Biochemist: The target is heme oxygenase from Flavobacterium, with this sequence: MSVENLKTDEVGSITFLNNLKAKTSEPHKQLEALPISMSIIAPTITVEEYALYLSLMHDVVQNLENDIYPILQEEIADLDERKKAQQILSDLKVAGSEKKQTVSPFKNASEMSVAFAMGIMYVVEGSTLGGRFILKNVQKNLGYNEEKGASYFSGYGNKTGSFWKKYLNSLTEFESKTNSHEEIIAGADYAFRVIGKHLSENSTL

The starting minibinder is: FDVEEVKRLVDEAFEEYKKLPFDYDIYEAVVELEDEFLDLEKWKNGGAAEDPEKRRQLERGFAKLKRRTEATIRYLRQ

The two are predicted to dock like this:
Amino acid sequence: MSVENLKTDEVGSITFLNNLKAKTSEPHKQLEALPISMSIIAPTITVEEYALYLSLMHDVVQNLENDIYPILQEEIADLDERKKAQQILSDLKVAGSEKKQTVSPFKNASEMSVAFAMGIMYVVEGSTLGGRFILKNVQKNLGYNEEKGASYFSGYGNKTGSFWKKYLNSLTEFESKTNSHEEIIAGADYAFRVIGKHLSENSTL
Amino acid sequence: FDVEEVKRLVDEAFEEYKKLPFDYDIYEAVVELEDEFLDLEKWKNGGAAEDPEKRRQLERGFAKLKRRTEATIRYLRQ
């Protein structure tokens, strides 16, 4: 065996992440093209549109924290620091809305593999980067900020980039140890499609 | 040092990125520019500008961030 075989884990991790991005690109674009998704980056955003988006995303984030995080607890050490559902509720209150009932869009969590759940987490954690654009829009056009009305979209504040990198390191390390790239990709594809369906079916706007 | 100028440049990097196809690596780099700006701004607003040595460190930090952000904008415009 050549010395070059000792580098395949690093090359494999780069190839894995590129493949994950490529294979989930289409459902990602479809999610972002939804009218409700486009409304939150539009200069014409209203408080009602913002509150609707937050309410639907609260379902997703709360479902993740309640049902998916327990699957991941042995692989991701900092899950408690990644909880964001309460920030959404706080923002909804500022926007004049009350969240009375929560729906769980992700189904059958007790039957999910760790690899599949890691793929779901990839999608929700990656959204903290995209949330930076939403934050700028709601600051400019609705007058919200990180402390009042837009705490969820501030992500992890000035640690948003480092939290994302830390998640990616955990994800690639897990994939390298378990050779689970297909199941991770399936989880990410599932998450994009489920979130997209949840947003489209519950936003008549 | 001109904090508002650096803020405008970071915002411009976000606007330039919006014109390009999605790329996690580039997007991550642009977010990191803003994270560093927020760190420096927090440090300045926390009183560091009142200490001459810390003020010099702030000046160097903003100047370095400005140069990095300008380079990033040039790269994105290619």

Structural biologist: Every structure here, and every gain, loss or tie, is computed rather than measured.

Biochemist: The first edit is E34Q. In the binder's second helix, E34 lies against the target's R132 and forms salt bridges with it and K136. How do you rate the edit?

Structural biologist: Very harmful, most likely. The variant has no reliable predicted placement on the target. Glutamine keeps the size of glutamate but drops its charge, which suggests that these basic residues need an acidic partner.

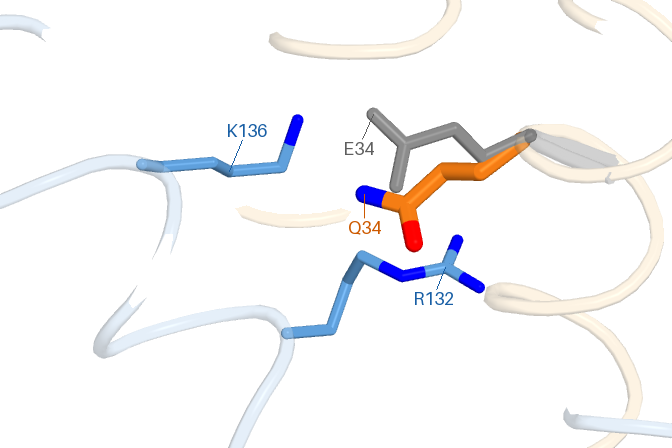
E34Q laid onto the earlier design's pose, with the old side chain gray, the new one orange, and target R132 and K136 blue. Throughout, dashed lines are the polar contacts of just the one model drawn; some don't hold up in repeat predictions, and the text doesn't count them.

Biochemist: The start remains the template, then. Its F14, in the first helix, rests on target R132, F133 and K136. What would you expect from F14N?

Structural biologist: Expect much weaker binding. The complex becomes too uncertain to describe. A small polar amide probably cannot replace a ring that covers F133 and the hydrocarbon stems of the basic side chains.

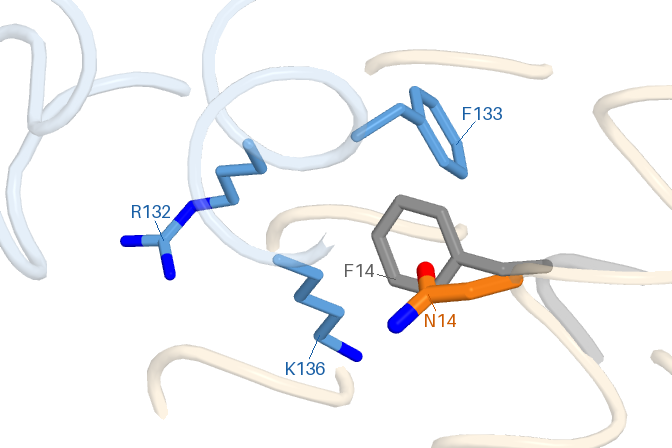
F14N with target R132, F133 and K136.

Biochemist: Binder L38, in the second helix, only grazes target N158. Is the design improved by L38S?

Structural biologist: It appears not; predicted binding is far worse, with no dependable bound arrangement. So faint a contact doesn't explain so large a loss, though serine may make the helix less stable.

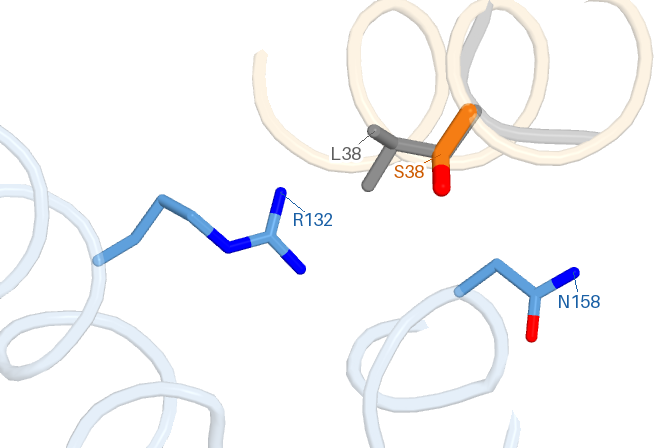
L38S laid onto the earlier design's pose, with target R132 and N158.

Biochemist: Back to the binder's F14 and its seat on target R132, F133 and K136. Does F14D impair binding?

Structural biologist: Yes, the prediction is severely impaired binding, and no clear docking emerges. An acid might seem suited to arginine and lysine neighbours, but aspartate fares like asparagine. This position appears to need nonpolar bulk.

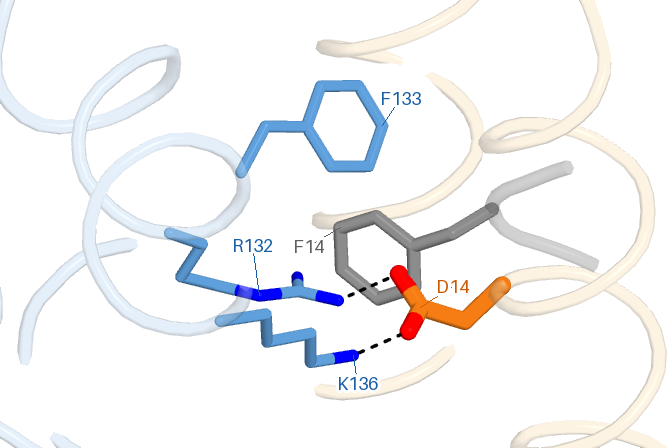
F14D with target R132, F133 and K136.

Biochemist: D11, in the binder's first helix, forms a salt bridge with target K136. Where does D11L stand relative to the template?

Structural biologist: Behind it in predicted binding, so the start is kept. The new contacts are uncertain, but leucine cannot pair with lysine's charge, which may account for the drop.

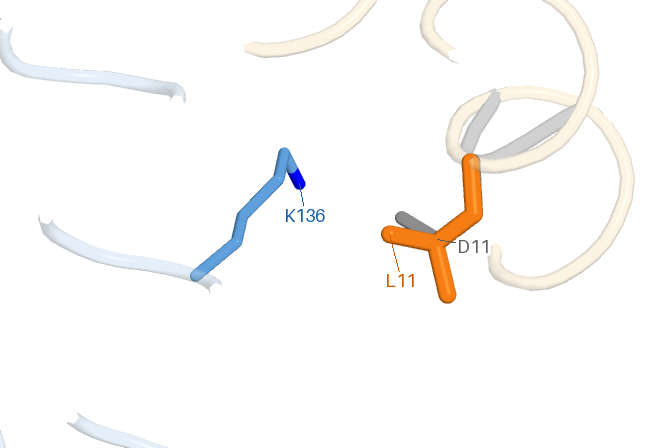
D11L laid onto the earlier design's pose, with target K136.

Biochemist: F22, in the loop between the binder's helices, leans on target H28. How would you describe the impact of F22P?

Structural biologist: Strongly positive in the predictions, and this variant becomes the template. P22 meets target H28, K29 and E32. Binder D23 gains a salt bridge to target K21, while binder Y24 leaves K21 and hydrogen-bonds to the target backbone at V123. Binder E34 loses its packing against R132 but keeps the charge pairing. Proline may stiffen the loop in a shape that seats its neighbours better.

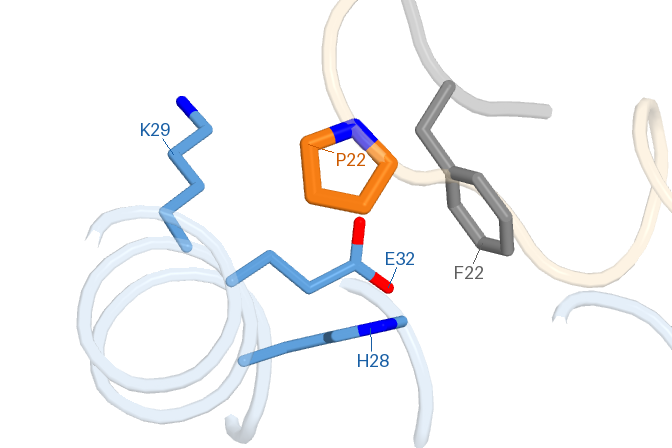
F22P with target H28, K29 and E32.

Biochemist: Binder E34 still bridges to target R132 and K136. How do you rate E34D?

Structural biologist: Beneficial for predicted binding, so it joins F22P in the template. Aspartate makes the same salt bridges, so the contacts alone don't explain the gain. Perhaps a shorter side chain gives up less freedom when held in place.

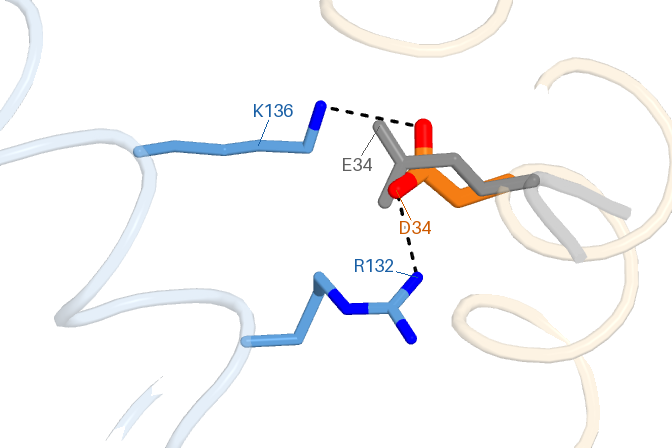
E34D with target R132 and K136.

Biochemist: In this template, L38 sits against target N158. What would you expect from L38A?

Structural biologist: Expect roughly unchanged binding, and L38 stays. Alanine has no lasting contact with the target. Binder P21, E28 and V30 gain contacts with target K29, L129 and F133, respectively, while binder D11, K18 and Y24 lose theirs with K136, F133 and S127. Leucine's bulk seems dispensable here. Alanine favors helices more than serine does, which could explain the contrast with L38S, though the templates also differ.

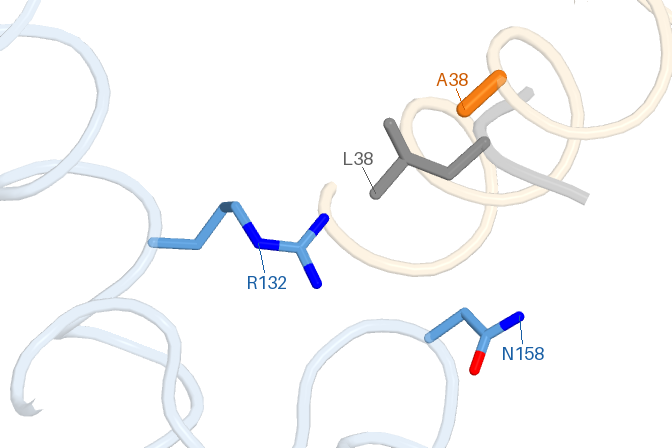
L38A with target R132 and N158.

Biochemist: Binder D34 now holds the salt bridges to target R132 and K136. Is the design improved by D34N?

Structural biologist: It appears not; computed binding falls sharply, and the binder's position becomes uncertain. As with E34Q, an amide replaces an acid of similar shape, so the missing charge is the likely cause.

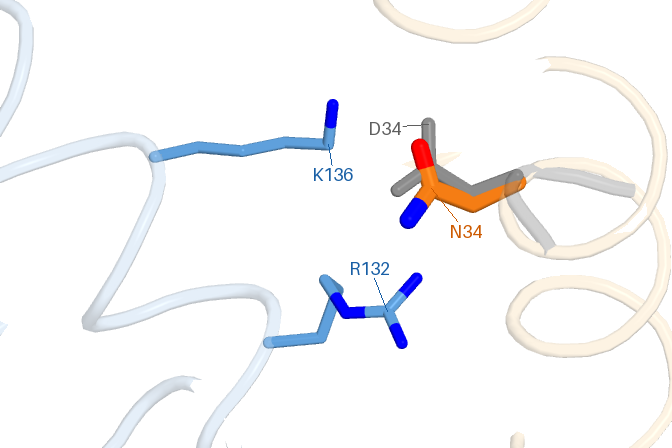
D34N laid onto the earlier design's pose, with target R132 and K136.

Biochemist: Y17, in the binder's first helix, touches target F133. Does Y17A impair binding?

Structural biologist: No, it greatly improves predicted binding and is carried into the template. Alanine still touches F133, binder V30 now reaches that ring too, and binder Y24 gains contact with target L129. The tyrosine may have been crowding the surface, so that trimming it lets the second helix settle closer.

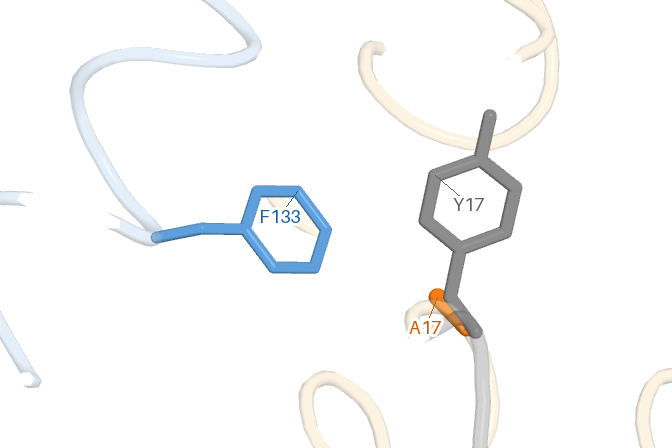
Y17A with target F133.

Biochemist: D35, in the binder's second helix, forms a salt bridge with target R132, contacts N158 and hydrogen-bonds to the backbone of T160 and G161. Where does D35N stand?

Structural biologist: Level with the template in the predictions, so D35 stays. Asparagine hydrogen-bonds to R132 and the N158 backbone, and still lies against N158. Other contacts shift, with binder E28, for example, gaining target L129 and losing its hydrogen bond to W164. Neutral hydrogen bonding seems sufficient here, unlike at position 34.

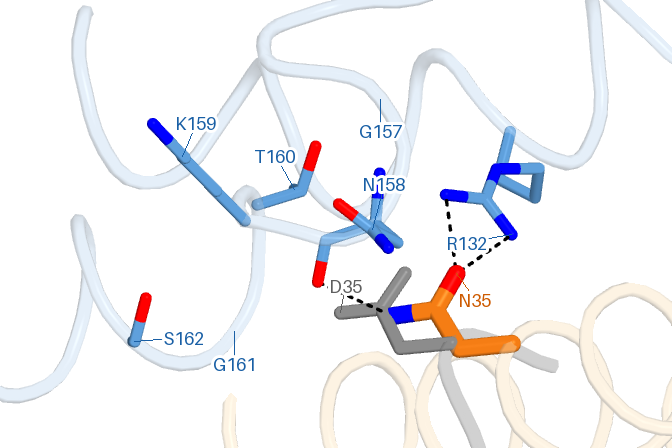
D35N with target R132 and the stretch from G157 to S162.

Biochemist: D23, in the binder's loop, lies along target K21 and pairs with its charge. How would you describe the impact of D23G?

Structural biologist: Negligible, most likely, and the template is unchanged. Glycine only brushes target K21 and H28, while binder Y24 gains packing against target V123 and loses its hydrogen bond to the S127 backbone. The salt bridge may be expendable because binder D25 also pairs with K21.

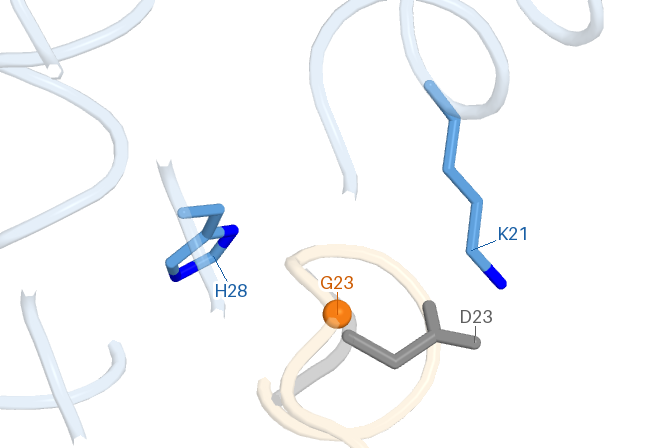
D23G with target K21 and H28.

Biochemist: The binder's own E32, in its second helix, forms a salt bridge with target K165. How do you rate E32Y?

Structural biologist: Neutral for predicted binding, so it isn't kept. Tyrosine rests against target G161 and hydrogen-bonds to its backbone, while binder E28 loses its hydrogen bond to target W164. The new contacts may roughly repay the lost ones.

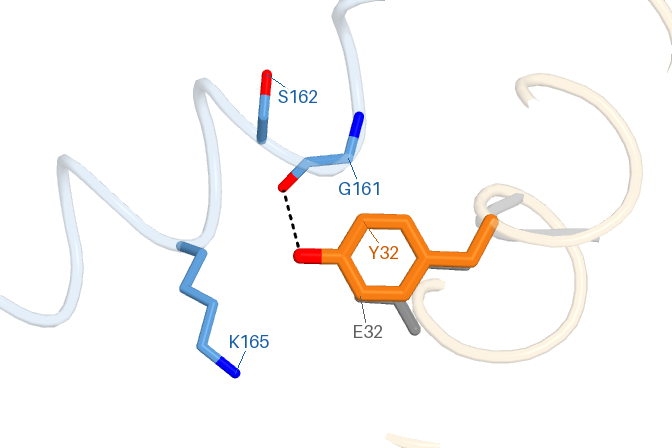
Binder edit E32Y with target G161, S162 and K165.

Biochemist: Y27, in the binder's second helix, hydrogen-bonds to the target's E32 and nestles against it, L129, G130 and F133. What would you expect from Y27F?

Structural biologist: Expect about the same binding, with Y27 staying. Phenylalanine loses target E32 but keeps L129, G130 and F133. That suggests the ring does the useful work and the hydroxyl adds little.

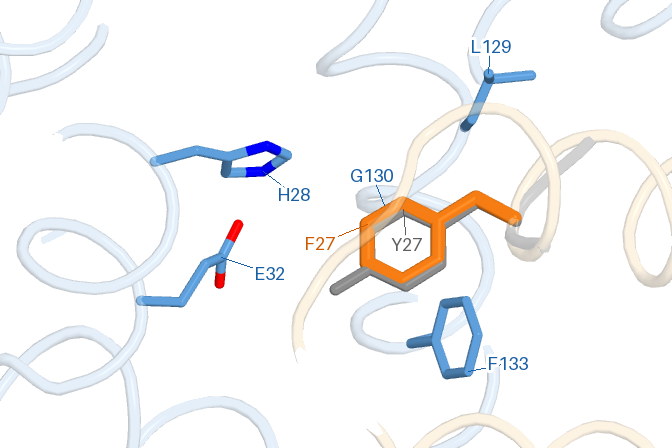
Y27F with target H28, E32, L129, G130 and F133.

Biochemist: Y24, in the same helix, contacts target H28, Y122, G126, L129, W164 and F192, and hydrogen-bonds to the backbone of V123 and S127. Is the binder improved by Y24M?

Structural biologist: It appears not; modelled binding hardly changes, and Y24 stays. Methionine keeps only H28, Y122 and G126. The contacts don't explain why the loss costs so little, though a flexible nonpolar chain may fill enough of the space.

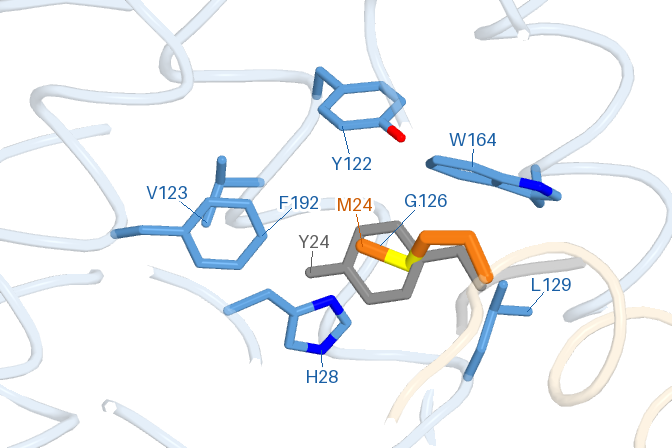
Y24M with target H28, Y122, V123, G126, L129, W164 and F192.

Biochemist: Binder E28, also in the second helix, lies against target W164 and hydrogen-bonds to it. Does E28Q impair binding?

Structural biologist: No; predicted binding is left intact, and the template stands. Glutamine keeps the same contacts. An amide can accept a hydrogen bond from tryptophan as an acid can, so charge is probably unnecessary here.

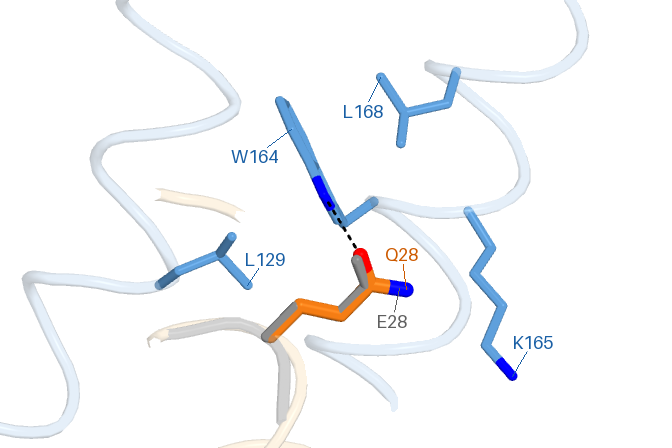
E28Q with target L129, W164, K165 and L168.

Biochemist: Which design is best overall?

Structural biologist: The one carrying Y17A+F22P+E34D. It is predicted to bind far better than the start, and its interface is modelled with confidence. Its sequence is: FDVEEVKRLVDEAFEEAKKLPPDYDIYEAVVELDDEFLDLEKWKNGGAAEDPEKRRQLERGFAKLKRRTEATIRYLRQ

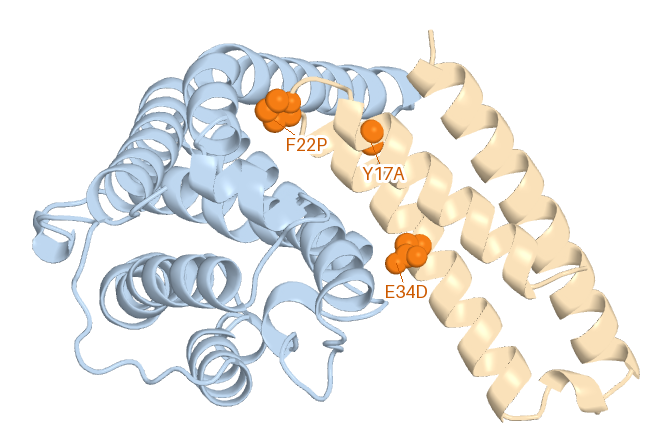
The final complex, with the target pale blue, the binder pale orange and the side chains that differ from the start as orange spheres.

Biochemist: What does this target want from a binder?

Structural biologist: The predictions favor a close chemical match to target R132, F133 and K136. On the binder, that means an acid at position 34, preferably aspartate, a large nonpolar side chain like phenylalanine at 14, and probably an acid at 11. They also favor alanine over tyrosine at 17, beside target F133, and proline at 22, against target H28, K29 and E32.

Binder positions 24 and 27 supply broad packing but accept methionine and phenylalanine, respectively. The acids at 23, 28, 32 and 35 can each lose their charge, at least one at a time. The things to avoid are a neutral amide at 34, a small polar or acidic residue at 14, leucine at 11, and serine at 38, although alanine there is tolerated in a later template.